# Editing a minibinder against a DUF3168 domain-containing protein from Gilliamella

Target sequence: MISDTYKSIKEWLISHDLLDGYTLQFLKWVEVKNTKTAKYIVIIPAGGGDANEALTRDFFRFVIISAINDSNIVAVNDRADEIRQSMLDDFQINNVISMTPISGITQSNTEEGRFVFEFTAQLIISR

Starting minibinder: PSEAARELERVLDEGDPYAALMFEVLRDAEPEVREAQIENLTEDELDALFELLSRLSDEALRELYDADPDFRAIVDGLAEVDPRYRPRFLN

Predicted structure:
């Protein structure tokens, strides 16, 4: 079930101390009011489906978003890289049998001056 | 878990997967994040959540609303942005 998967991703992020300084969100990014200094990690489903009767193959975008006009964009890029590298080093949790980055980190910006760093990962999930 | 909580989990398991995920995300969110997420739901997302939660019996809805503060906060928030929730889920 996809809802169990997001709980496992959250648990995995916490276990590696990857959420410190960031607000975690799922499905879509939503700015909380009056949060110019807030930073976000957003996990967005990006397709997938059954690989066989026992497994699914699902794709997720891991999106790391800086504060507005963040003075330390290097630190935000470094967090995206740390998440991606941690996934290569420790690729399992609960019923998530495999987490594999399938892209490098790309950068974009919001109109309000936040920097956005993201990569896509494949998750293999047992039923 | 109560009978109403089991009914909710069955509804989430058997219903539309994306509506169920949206509900779970709202249930797990901190109050300020939940409020922002509800304010940003599209009309289609509100429709999907409404259909999902409407599969609960009236008894289960009442029991969950009274006993589960996260469920109550979700329903109250949805009712603020979508008037359909008021007659179905409140009162």
């Amino acid at each position: 079930m996809i809802s169990d998967t997001y709980k496992s991703i959250k648990e995995w992020l916490i276990s590696h101390d990857l959420l410190d300084g960031y607000t975690l969100q799922f499905l879509k990014w939503v700015e909380v009011k009056n949060t110019k200094t807030a930073k976000y990690i957003v996990i967005i489903p990006a397709g997938g489906g059954d690989a066989n009767e026992a497994l699914t193959r699902d794709f997720f975008r891991f999106v790391i978003i800086s504060a507005i006009n963040d003075s330390n964009i290097v630190a935000v890029n470094d967090r995206a890289d740390e998440i991606r590298q941690s996934m290569l080093d420790d690729f399992q949790i609960n019923n998530v049998i495999s987490m594999t980055p399938i892209s490098g980190i790309t950068q974009s910006n919001t109109e309000e001056g936040r920097f956005v760093f993201e990569f896509t990962a494949q998750l293999i999930i047992s039923r | 878990p109560s009978e109403a909580a089991r009914e909710l989990e069955r509804v989430l398991d058997e219903g539309d997967p994306y509506a169920a995920l949206m509900f779970e995300v709202l249930r797990d969110a901190e109050p300020e994040v939940r409020e922002a997420q509800i304010e940003n739901l599209t009309e289609d997302e509100l429709d999907a959540l409404f259909e999902l939660l409407s599969r609960l019996s009236d008894e289960a809805l009442r029991e969950l609303y009274d006993a589960d503060p996260d469920f109550r906060a979700i329903v109250d928030g949805l009712a603020e942005v979508d008037p359909r929730y008021r007659p179905r889920f409140l009162n």

All structures here are generated by a model, and every effect on binding is predicted from those structures rather than measured.

## L12N/E45K

Binder L12, in helix 1, only grazes target M1, while E45, in helix 4, forms a salt bridge with target K28. This mutant is less likely to bind than the starting design, by the model, and cannot be placed reliably on the target. Lysine at 45 would turn an attraction to K28 into a repulsion, though the loss of a hydrophobic side chain at 12 may also matter. The starting design remains the incumbent.

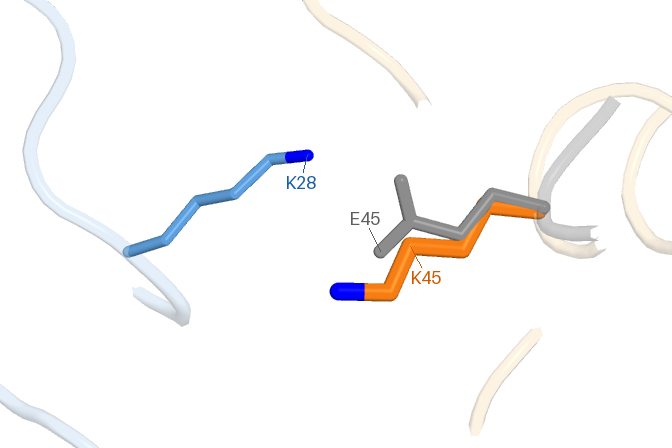
E45K beside target K28, with the mutant laid onto the incumbent's pose and the old side chain in gray, the new in orange and the target in blue. In every panel, a dashed line is a polar contact in that particular model; the text goes by what most predictions agree on, which may be fewer bonds.

## L21A/E45S

L21, in binder helix 2, rests against target I2, S3, Y6 and L27, and E45 pairs with target K28. Replacing both is predicted to weaken binding greatly, so neither edit is kept. No dependable pose emerges. Alanine probably leaves a largely hydrophobic patch underfilled, and serine cannot form the salt bridge, but their effects cannot be separated.

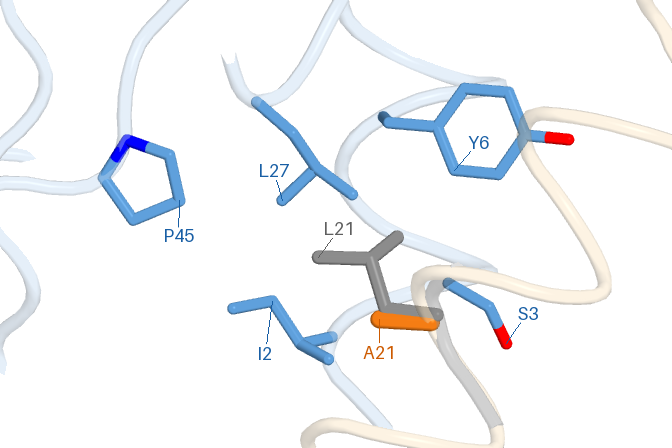
L21A among target I2, S3, Y6, L27 and P45, with the mutant laid onto the incumbent's pose.

## E24F/V33F

Binder E24, in helix 2, lies against target Y6 and forms a salt bridge with K7. V33, in helix 3, brushes target T23, Q25 and V32. The model finds this mutant less likely to bind, and the incumbent stands. Its placement is uncertain, so one can only infer that an aromatic ring is too bulky at one or both sites.

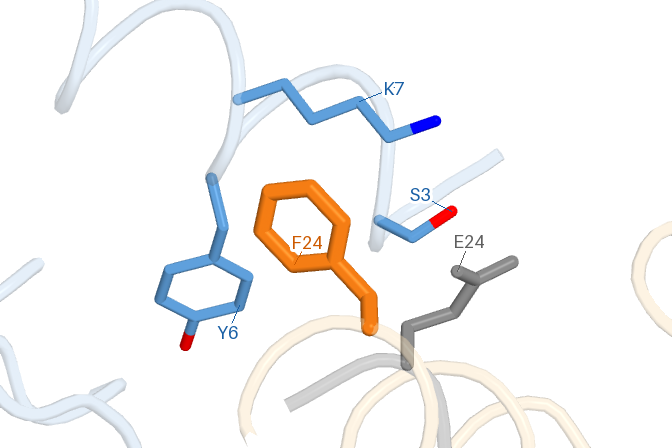
E24F beside target S3, Y6 and K7.

## E24Q/E45V

These edits remove the acids that pair binder E24 with target K7 and binder E45 with target K28. Predicted binding weakens sharply, and the mutant is discarded. The model settles on no clear arrangement of the chains. Losing either salt bridge, or both, could be responsible.

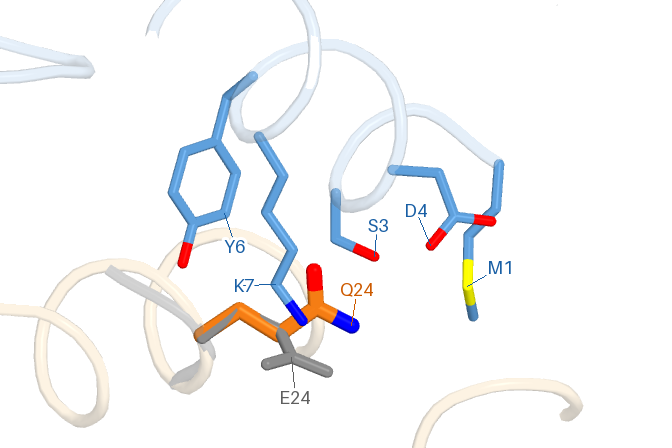
E24Q near target M1, S3, D4, Y6 and K7, with the mutant laid onto the incumbent's pose.

## D13E/E24Q

Binder D13, in helix 1, has marginal contact with target M1, and E24 meets target Y6 and K7. By the model, this mutant is about as likely to bind as the incumbent, which stays. E13 lies more fully against M1, while Q24 contacts target S3 and Y6 and makes a backbone hydrogen bond to Y6. The K7 salt bridge therefore looks dispensable, which points to E45V as the main liability in the previous mutant.

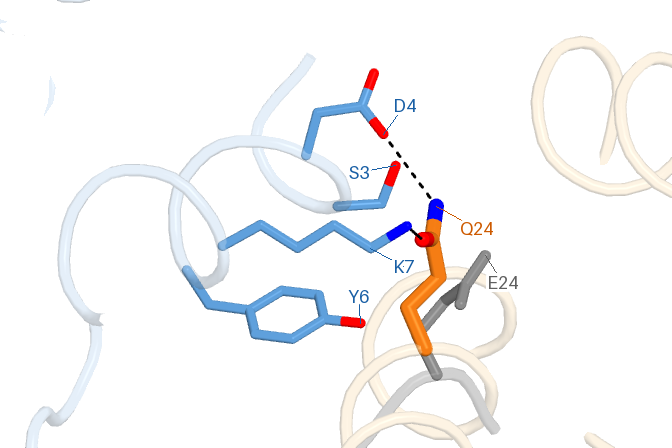
E24Q beside target S3, D4, Y6 and K7.

## Y18W/V33S

Binder Y18, in helix 2, has no persistent contact with the target, and V33 only skims target T23, Q25 and V32. Together the edits are predicted to strengthen binding, and the mutant becomes the incumbent. W18 reaches the target's loop residue L27, and S33 forms a hydrogen bond with Q25 on a target strand. The larger ring plausibly covers hydrophobic surface that tyrosine missed, while a small hydroxyl suits the glutamine amide. Either edit or both may supply the gain.

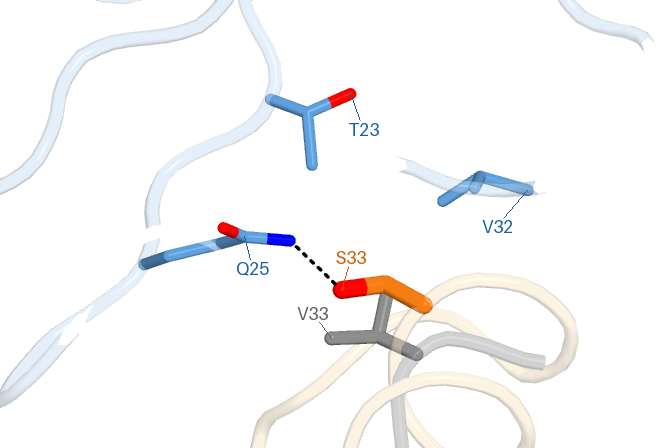
V33S near target T23, Q25 and V32.

## S33E/A36E

In binder helix 3, S33 holds the new hydrogen bond to target Q25, and A36 sits against target V32. With glutamate at both, the mutant is far less likely to bind, by the model, and is dropped. It has no trustworthy pose. Long, charged side chains probably fit poorly where small ones approach the target closely, and the nearby target E31 may repel them.

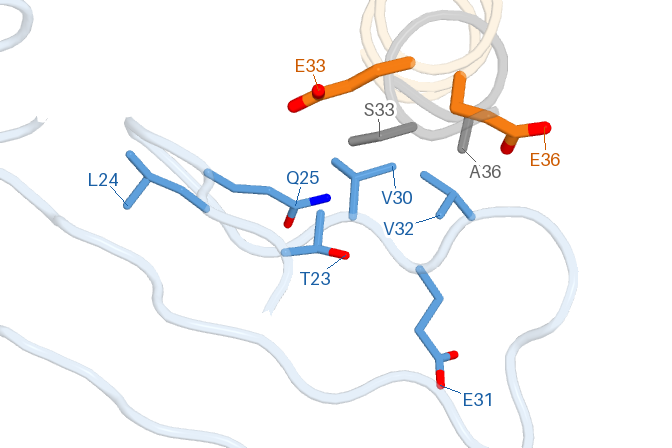
A36E and S33E near target T23, L24, Q25, V30, E31 and V32.

## W18R/E32I

Binder W18 covers target L27, whereas E32, in helix 3, just reaches target V32. The prediction is weaker binding, leaving the incumbent in place. I32 does settle against V32, but R18 finds no lasting partner, and binder E24 no longer lies closely against target K7. The added contact apparently fails to offset these losses, which is consistent with a useful role for tryptophan at 18.

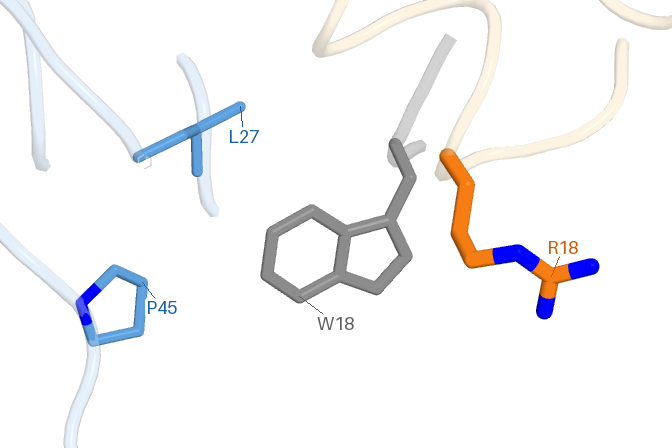
W18R near target L27 and P45.

## D28N/E45Q

Binder D28, in helix 2, rests on target Y6, hydrogen-bonds to it and forms a salt bridge with K10. E45 pairs with target K28. Changing both acids to amides is predicted to weaken binding severely, and neither edit survives. The model cannot position the mutant with confidence. Because the side chains keep nearly the same shapes, lost charge at one or both sites is the likely cause.

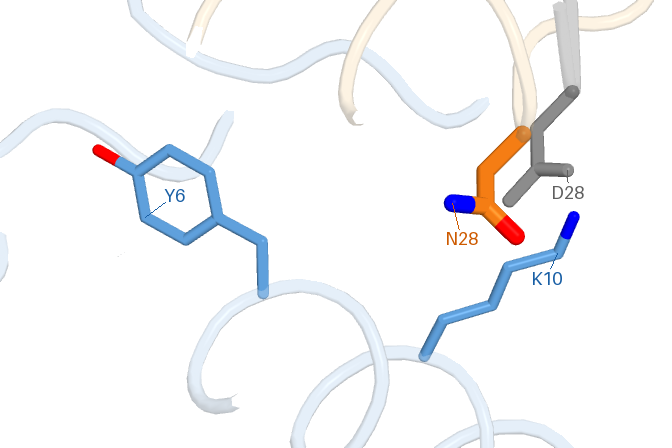
D28N beside target Y6 and K10.

## L21W/D28M

In the incumbent, L21 nestles among target I2, S3, Y6, F26 and L27, and D28 engages target Y6 and K10. This mutant is less likely to bind, according to the model, and is set aside.

W21 retains only I2. M28 touches target Y6, K7 and F26 and makes a backbone hydrogen bond to K10, but the salt bridge is gone. Binder E24 shifts its close contact from target K7 to S3, binder V25 gains target L27, and binder N40 loses its backbone hydrogen bond to target K28. These scattered changes suggest that the binder has shifted, perhaps because tryptophan is too large for the site.

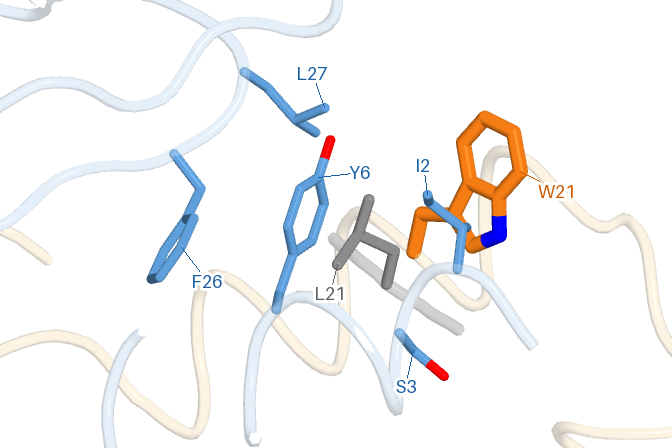
L21W among target I2, S3, Y6, F26 and L27.

## E24K/E45Q

Binder E24 and E45 form salt bridges with target K7 and K28, respectively. Reversing the first charge and neutralizing the second makes binding much less likely in the model, so the incumbent holds. No reliable complex results. K24 may repel K7, but every mutant lacking E45 has also lacked a dependable pose, making that loss a common suspect.

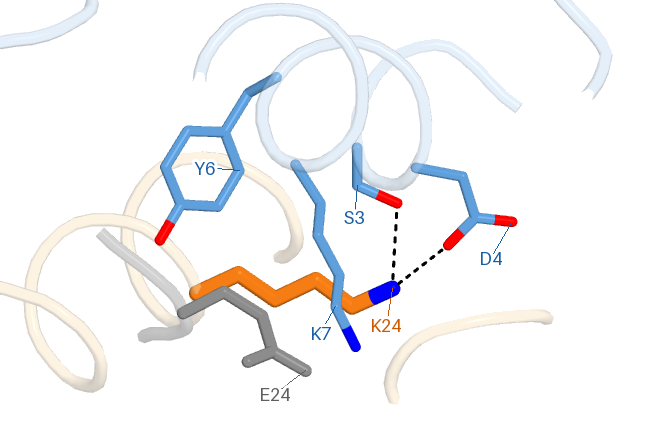
E24K near target S3, D4, Y6 and K7.

## E24L/E32A

Binder E24 lies along target K7 and pairs with its charge, while E32 grazes target V32. The model rates this mutant more likely to bind, and it takes over as the incumbent. L24 touches target S3, Y6 and K7 only lightly, A32 still just grazes V32, and binder L21 loses its contact with S3. These contacts do not explain the gain. Leucine and alanine both favor helices and might steady the binder, but that is conjecture.

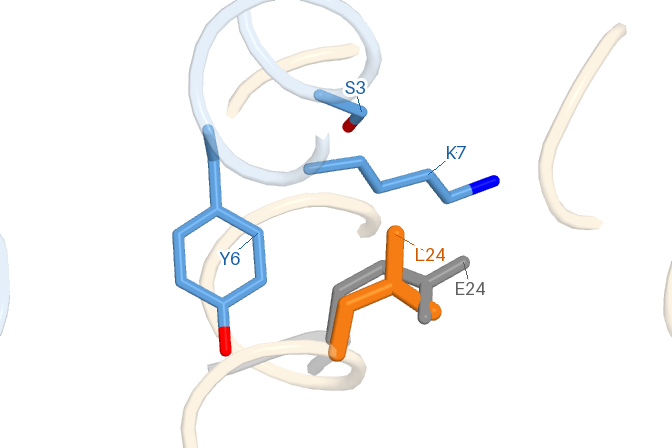
E24L beside target S3, Y6 and K7.

## D13L/A36W

Binder D13 is at the fringe of target M1, and A36 lies directly against target V32. A large weakening of binding is predicted, and the edits are abandoned. The mutant's position is unresolved. Tryptophan probably overfills the space at 36, as glutamate may have done, although D13L could contribute.

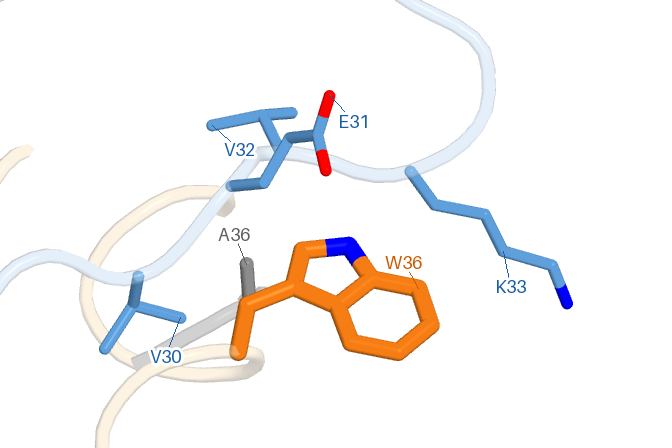
A36W near target V30, E31, V32 and K33.

## S33N/E39Y

Binder S33 hydrogen-bonds to target Q25, and E39, also in helix 3, has slight contact with target K33. This pair is predicted to weaken binding and is not carried forward. N33 keeps the Q25 bond, touches target T23 and adds a hydrogen bond to the backbone of target L24, whereas Y39 makes no consistent contact. Since position 33 gains interactions, the cost may lie in removing an acid near K33, though neither edit is tested alone.

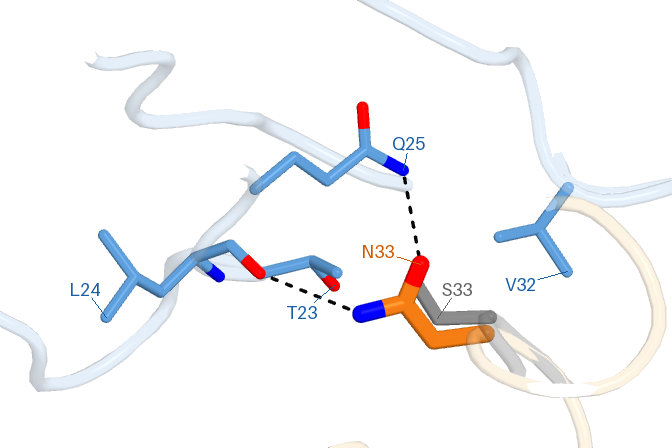
S33N near target T23, L24, Q25 and V32.

## M22Q/A32K

In the incumbent, M22 of helix 2 only brushes target L27, and A32 does the same to target V32. Predicted binding is essentially unchanged, so the incumbent is retained. Q22 and K32 make the same faint contacts. Both positions seem peripheral enough to accept polar side chains.

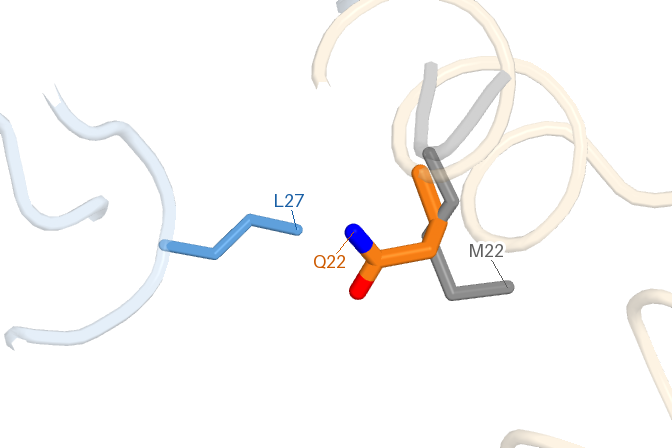
M22Q beside target L27.

## D13S/L21V

Binder D13 skims target M1, and L21 contacts target I2, Y6, F26 and L27. By the model, this mutant is more likely to bind, and it becomes the incumbent. S13 remains marginal. V21 keeps the leucine's partners and regains target S3, while binder W18 now also reaches target P45. A shorter hydrophobic side chain may let helix 2 seat more closely, although a contribution from D13S cannot be excluded.

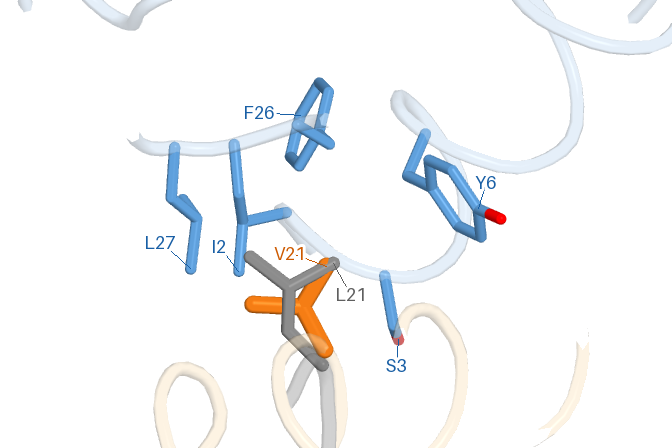
L21V among target I2, S3, Y6, F26 and L27.

## The final design

The best design carries D13S/Y18W/L21V/E24L/E32A/V33S. It is far more likely to bind than the starting design, by the model, and its interface is predicted with confidence.

Final sequence: PSEAARELERVLSEGDPWAAVMFLVLRDAEPASREAQIENLTEDELDALFELLSRLSDEALRELYDADPDFRAIVDGLAEVDPRYRPRFLN

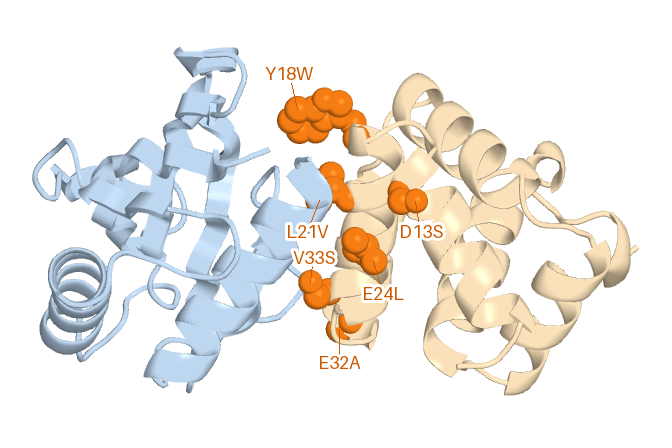
The final complex, with the target in pale blue, the binder in pale orange and the side chains that differ from the start as orange spheres.

## What this target wants from a binder

The predictions favor a hydrophobic face on binder helix 2. W18 covers target I2, L27 and P45, V21 fits among I2, S3, Y6, F26 and L27, and V25 meets Y6 and F26. L24 completes the face, lying against target S3, Y6 and K7 in the final model without needing a charge. Position 18 seems to suit a large aromatic side chain and position 21 a medium aliphatic one.

Around this face, the predictions favor acids opposite target K10, K28 and K33, supplied by binder D28, E45 and E39. The case is strongest for E45, although it is never edited alone. Helix 3 appears best served by a small hydrogen-bonding residue at 33, facing target Q25, and by alanine at 36, against target V32. Binder Q37 and N40, left unedited throughout, rest on target V30, with N40 also hydrogen-bonding to K28. Binder positions 13, 22 and 32 appear more permissive.

The model disfavors mutants that give up the acid at binder position 28, 39 or 45, put arginine at 18, put alanine or tryptophan at 21, or crowd 33 and 36 with bulky or charged side chains. Because the edits come in pairs, each of these preferences is an inference.